# Mutating a nanobody against a bacterial regulatory protein

The target, a bacterial regulatory protein: MKRIPVDTTKLRILAAGQPAPATNPDGSPRLNRAGQALTNVPVLVLAEGGRPESVNVRVPSPVPPLGDLAPLRFTGLVAWHWTLDNGRSGVSLTAEAVHVDGAPKAASAGSR

The starting nanobody: EVQLVESGGGLVQAGGSLRLSCVASGIDLGDHVMAWYRQPPGNERDWVATIGDEIIKYADSVKGRFTVSRDNAKNTLYLQMNSLEPEDTATYYCWDSDIEIWGQGTLVTVSS

The target site combines hydrophobic strand residues (Trp80, Trp82, Leu84), several arginines (Arg3, Arg30, Arg33, Arg58) and an acidic loop residue, Asp85. The binder's CDR2 meets the target loop around Arg33, while CDR1 and CDR3 converge on target Trp80.

Numbering is sequential along each chain, and residues belong to the binder unless assigned to the target. Every structure and every gain or loss described here is computed rather than measured. Each round mutates the parent sequence, the best design so far.

## Round 1: p.Ile27Leu + p.Ile55Tyr

Predicted affinity rises, and both mutations are carried forward. Tyr55 keeps isoleucine's packing against target Leu31 and Gly35, adds target Ala34, and hydrogen-bonds to the backbone of target Asn32. Leu27 trades target Trp80 for a glancing contact with target Met1. Tyrosine looks the likelier contributor, although the pairing leaves that open.

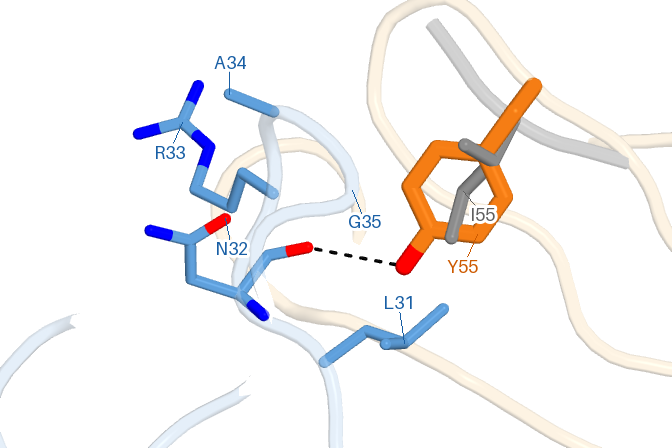
p.Ile55Tyr, with the old side chain gray, the new one orange and target Leu31 to Gly35 blue. Only one of the repeated predictions is pictured each time, with dashes for its possible hydrogen bonds; the text goes by what most predictions agree on, which may be fewer bonds.

## Round 2: p.Val33Ile + p.Gly52Leu

This pair is predicted to be strongly deleterious. In the parent sequence, Val33 rests against target Asn32 and Arg33, and Gly52 grazes that arginine. The variant cannot be placed reliably, so crowding by the larger side chains is only a guess.

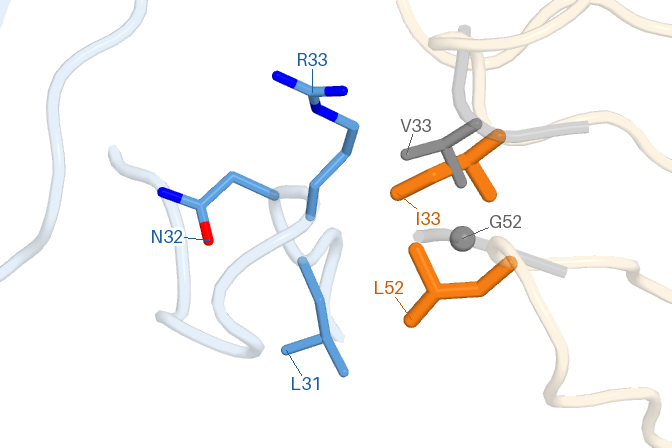
p.Val33Ile + p.Gly52Leu beside target Leu31, Asn32 and Arg33.

## Round 3: p.Gly52Pro + p.Glu54Gln

Predicted affinity falls. Pro52 packs against target Arg33, which residue 54 only brushes in either form. However, Asp31 loses its salt bridge and backbone hydrogen bond to that arginine, and Tyr55 its bond to target Asn32. Rigid proline may distort CDR2.

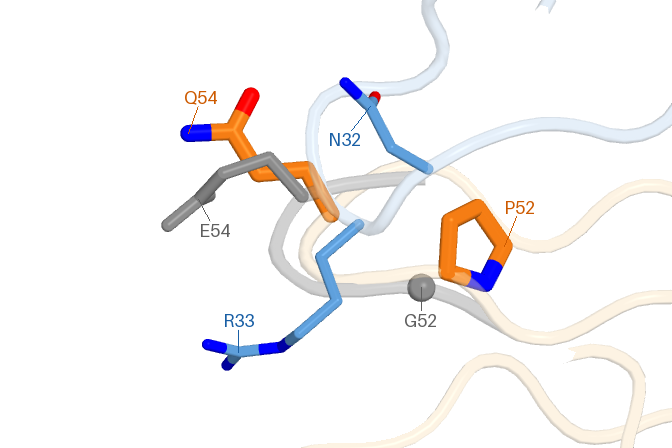
p.Gly52Pro + p.Glu54Gln near target Asn32 and Arg33.

## Round 4: p.Asp98Glu + p.Ile101Tyr

These mutations are predicted to be beneficial and join the parent sequence. Glu98 keeps the backbone hydrogen bond to target Arg58 and, probably through its extra reach, packs against target Trp80 and Ser92, hydrogen-bonding to the latter. It also forms a salt bridge with target Arg3. Tyr101 preserves packing against target Leu84 and adds a hydrogen bond to target Asp85. Either mutation could carry the gain.

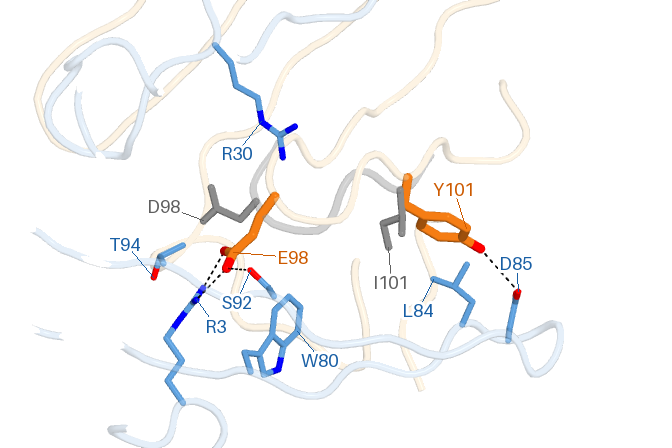
p.Asp98Glu + p.Ile101Tyr among target Arg3, Trp80, Leu84, Asp85 and Ser92.

## Round 5: p.Leu27Ile + p.Asp53Pro

Predicted affinity falls sharply. Leu27 now lies against target Trp80, as does its replacement. Pro53 still touches target Arg33 but loses aspartate's salt bridge and backbone hydrogen bond to it. Lacking both a charge and an amide hydrogen, proline is the likelier cause.

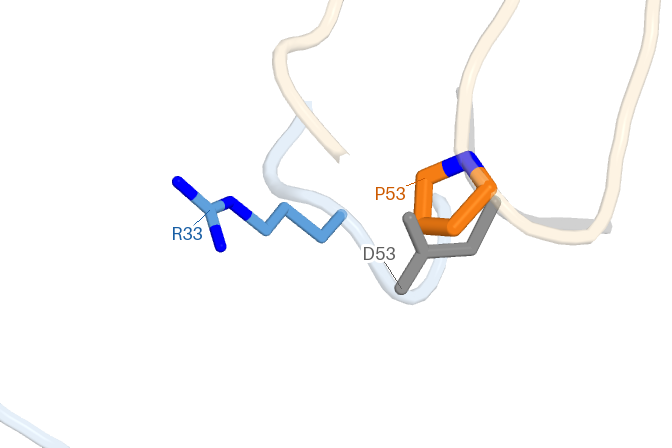
p.Asp53Pro next to target Arg33.

## Round 6: p.Ser97Tyr + p.Glu98Tyr

The result is a large fall in predicted affinity, with no dependable model of the complex. In the parent sequence, Ser97 makes a backbone hydrogen bond with target Arg30, and Glu98 pairs with target Arg3. Two aromatic rings remove that charge pairing and may overfill the space.

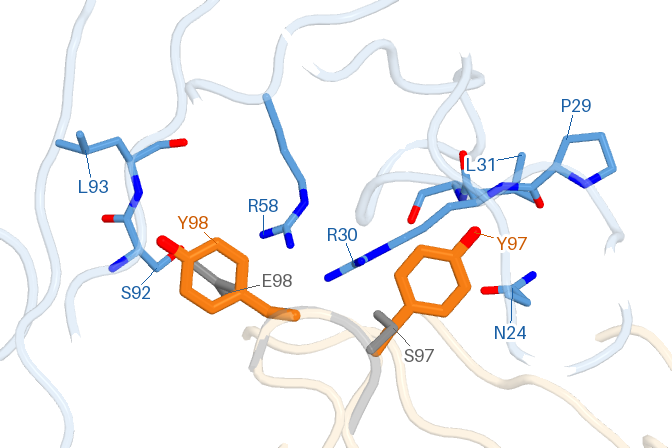
p.Ser97Tyr + p.Glu98Tyr laid onto the parent pose, near target Arg30, Arg58 and Ser92.

## Round 7: p.Gly26Pro + p.Glu98Asp

The combination is predicted to be deleterious. Asp98 retains the bonds to target Arg3 and Arg58 but no longer reaches target Trp80 or Ser92, suggesting that length matters alongside charge. Pro26 makes no stable contact, and Val2 and Leu27 leave target Trp80, so proline may contribute too.

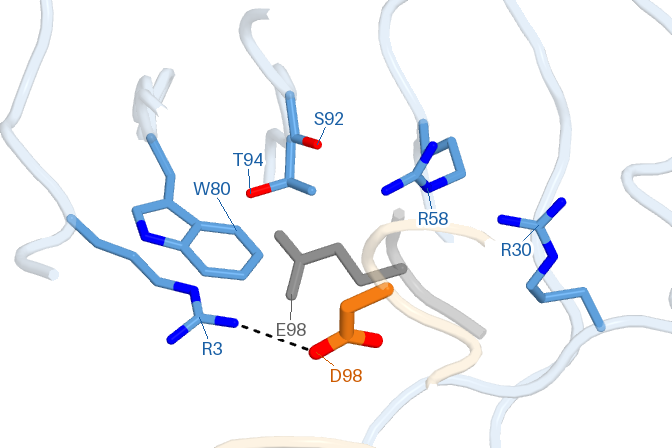
p.Glu98Asp with target Arg3, Arg58, Trp80 and Ser92.

## Round 8: p.Asp31Gln + p.Asp53Thr

Here predicted affinity falls. Both aspartates form salt bridges with target Arg33, and both replacements hydrogen-bond to it instead. Neutral polar groups appear to be poor substitutes for acids around this positive charge.

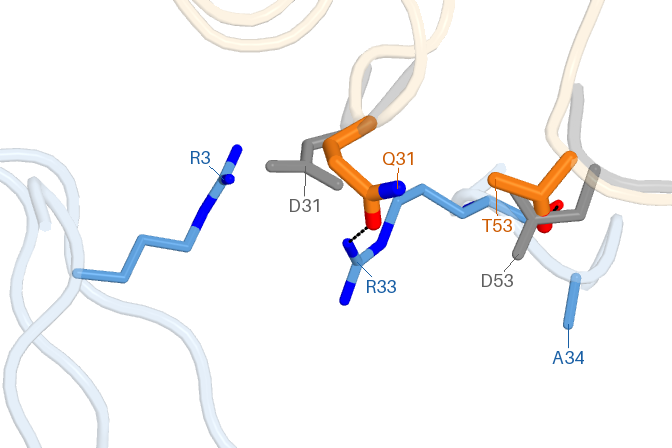
p.Asp31Gln + p.Asp53Thr beside target Arg3, Arg33 and Ala34.

## Round 9: p.Gly26Trp

Tryptophan is predicted to be deleterious. Gly26 skims target Trp80, and Trp26 merely skims target Met1. Meanwhile Val2 leaves target Trp80 and Glu98 loses its hydrogen bond to target Ser92. The added bulk seems to unsettle the interface without finding a surface of its own.

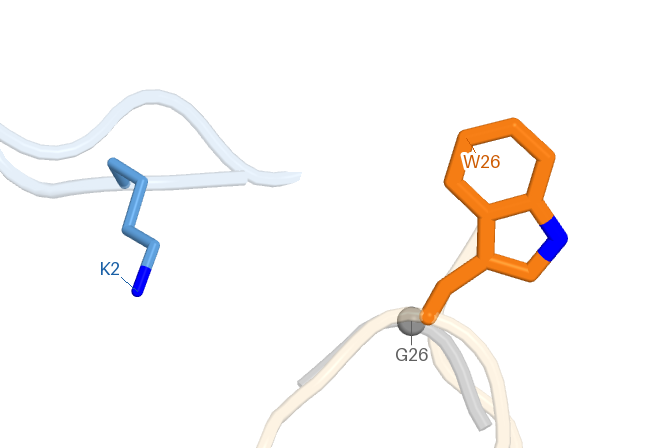
p.Gly26Trp near target Lys2.

## Round 10: p.His32Gln + p.Tyr55Gly

Predicted affinity falls steeply. The mutations remove two rings: His32, which hydrogen-bonds to target Arg3 and leans on target Trp80, and Tyr55, which covers target Leu31, Ala34 and Gly35. No trustworthy binding arrangement emerges, and the two effects cannot be separated here.

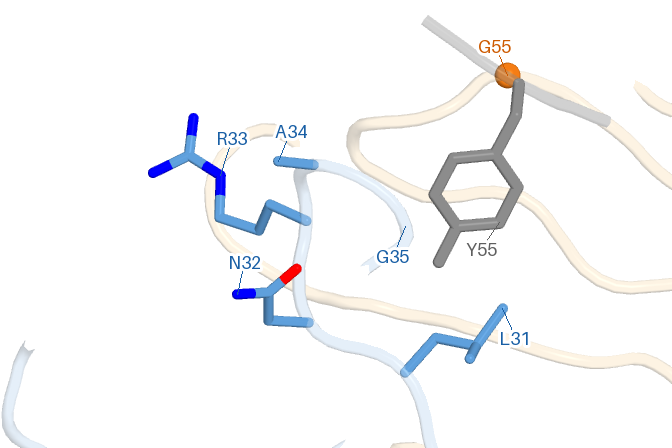
p.Tyr55Gly laid onto the parent pose, with target Leu31 to Gly35.

## Round 11: p.Ile99Thr

Predicted affinity rises, and Thr99 enters the parent sequence. Though smaller and more polar than isoleucine, it keeps contact with target Trp80 and Trp82 and adds target Leu84. Trp95 gains packing against target Arg30, and Tyr101 against target Asp85 and Asn86. Threonine may let CDR3 as a whole settle closer.

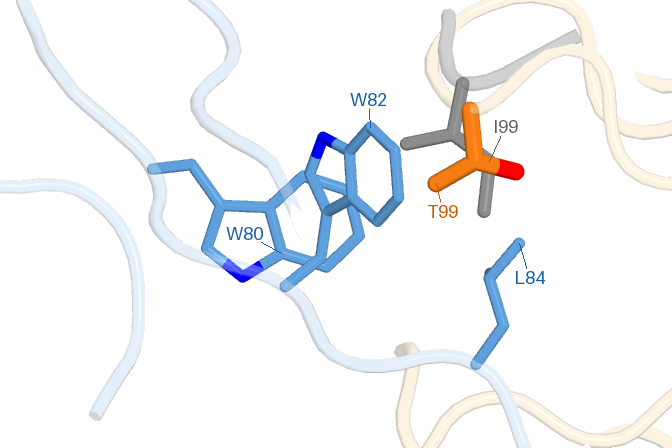
p.Ile99Thr with target Trp80, Trp82 and Leu84.

## Round 12: p.Asp31Arg + p.Tyr101Arg

The two arginines are predicted to be strongly deleterious. Arg31 replaces a salt bridge with a positive charge close to target Arg3 and Arg33, which presumably repel it. Arg101 gains a salt bridge with target Asp85 but gives up tyrosine's packing against target Asp85 and Asn86.

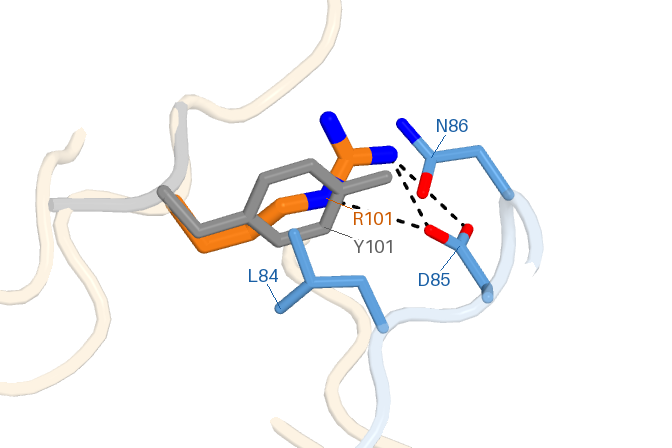
p.Tyr101Arg beside target Leu84, Asp85 and Asn86.

## Round 13: p.Tyr55Gly

Predicted affinity falls. Glycine loses tyrosine's packing along the target loop and its hydrogen bond to target Asn32, and new contacts from Glu54 to target Arg33 and Ala34 do not compensate. This isolates the value of Tyr55 and hints that replacing His32 contributes to the larger loss in round 10.

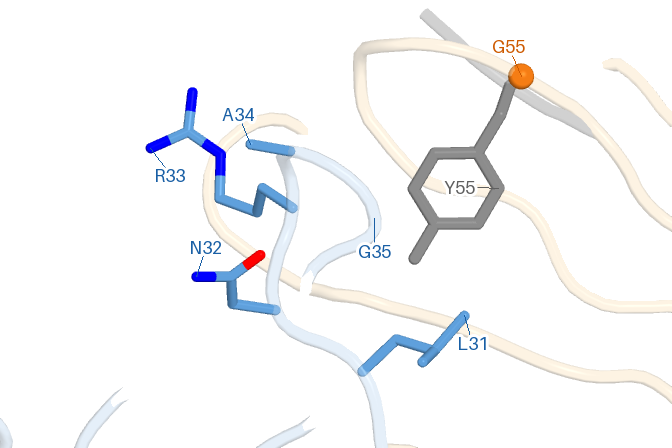
p.Tyr55Gly facing target Leu31 to Gly35.

## Round 14: p.Thr99Val

This mutation is predicted to be deleterious. Val99 keeps both target tryptophans and adds a backbone hydrogen bond to target Arg88, but loses target Leu84. Val2 and Tyr101 also lose hydrogen bonds to target Asp85. Valine nearly matches threonine in shape, which implicates the hydroxyl, although the contacts reveal no partner for it.

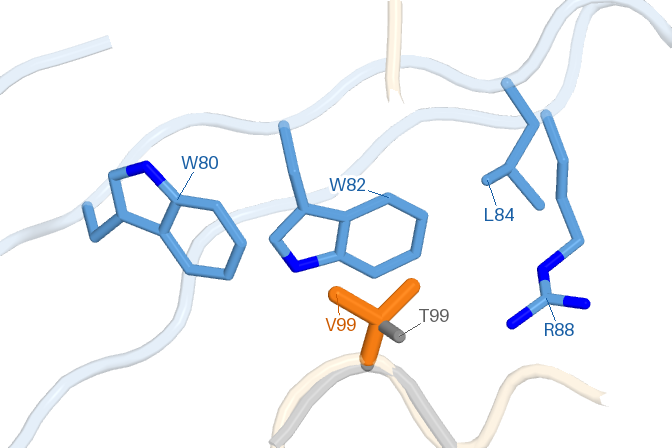
p.Thr99Val among target Trp80, Trp82, Leu84 and Arg88.

## Round 15: p.Ser97Asp + p.Thr99Leu

With this pair, predicted affinity falls. The local contacts do not explain it: Asp97 adds a salt bridge with target Arg30, and Leu99 keeps threonine's packing partners. The cost may lie elsewhere, as Val2 and Tyr101 again lose their bonds to target Asp85, and Trp95 leaves target Arg30.

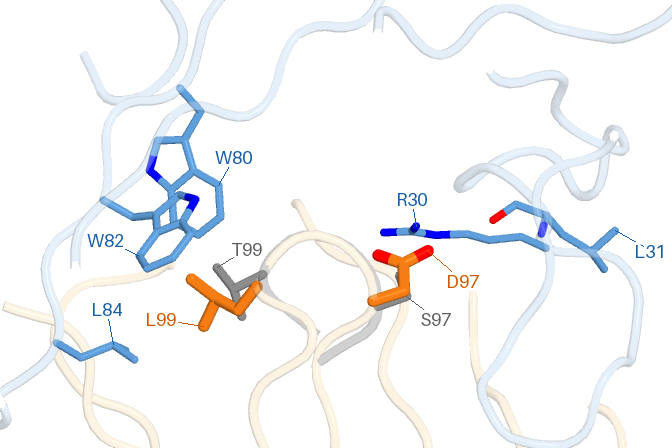
p.Ser97Asp + p.Thr99Leu with target Arg30, Trp80, Trp82 and Leu84.

## Round 16: p.Asp53Glu + p.Glu98Tyr

Together these are predicted to be deleterious. Glu53 reproduces aspartate's contacts with target Arg33. Tyr98 still touches target Trp80 and makes a backbone hydrogen bond with target Ser92, but forfeits the salt bridge to target Arg3, the likelier source of the loss.

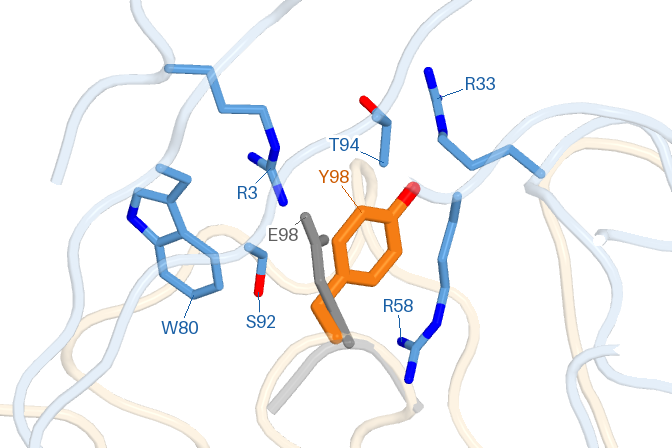
p.Glu98Tyr near target Arg3, Trp80 and Ser92.

## Round 17: p.Thr99Met

Predicted affinity falls with methionine. Like valine, it keeps the target tryptophans, gains a backbone bond to target Arg88 and loses target Leu84. The packing that Trp95 and Tyr101 gain in round 11 disappears, again suggesting that position 99 influences how its neighbors sit.

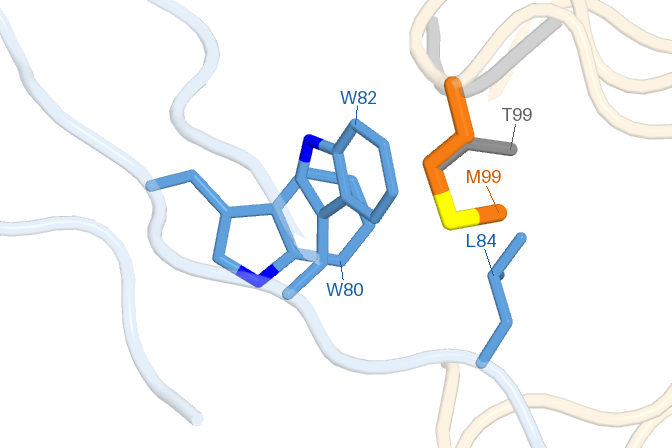
p.Thr99Met beside target Trp80, Trp82 and Leu84.

## The resulting design

The best design is that of round 11, carrying p.Ile27Leu + p.Ile55Tyr + p.Asp98Glu + p.Ile99Thr + p.Ile101Tyr. Its predicted affinity is far above the starting nanobody's, and its interface is modelled with confidence.

Its sequence: EVQLVESGGGLVQAGGSLRLSCVASGLDLGDHVMAWYRQPPGNERDWVATIGDEYIKYADSVKGRFTVSRDNAKNTLYLQMNSLEPEDTATYYCWDSETEYWGQGTLVTVSS

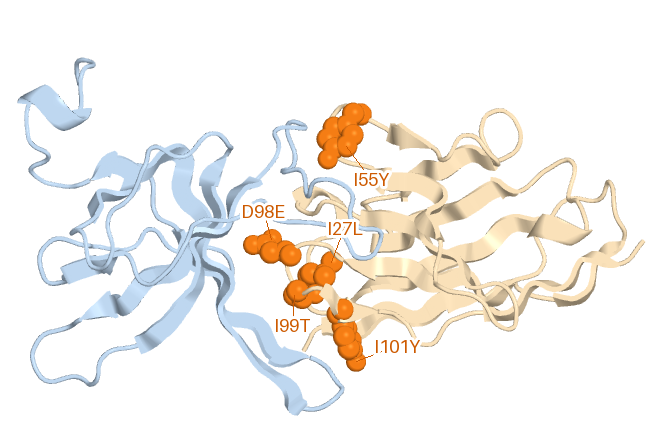
The final complex, with the target pale blue, the binder pale orange and mutated side chains as orange spheres.

## What this target wants from a binder

The predictions favor acids facing the target's arginines: Asp31 and Asp53 at target Arg33, and Glu98 at target Arg3, long enough to reach target Trp80 and Ser92 as well. They favor rings that both pack and hydrogen-bond, clearly for Tyr55 and more tentatively for His32 and Tyr101, which change only in pairs. At position 99 they prefer small, polar threonine to isoleucine, valine or methionine, despite the hydrophobic surroundings.

Other modelled contacts remain untested: the binder's first three residues along target Thr83 to Asp85; Tyr37, Trp47, Trp95 and Trp102 around target Pro25 and Asp26; and Glu100 at target Arg30 and Arg58.

The predictions disfavor tryptophan at binder position 26 and, judging from paired mutations, positive charge at 31, proline at 26, 52 or 53, added bulk at 33 and 52, and tyrosine at 97 and 98. They tend to reward a new contact only when the surrounding interface largely holds.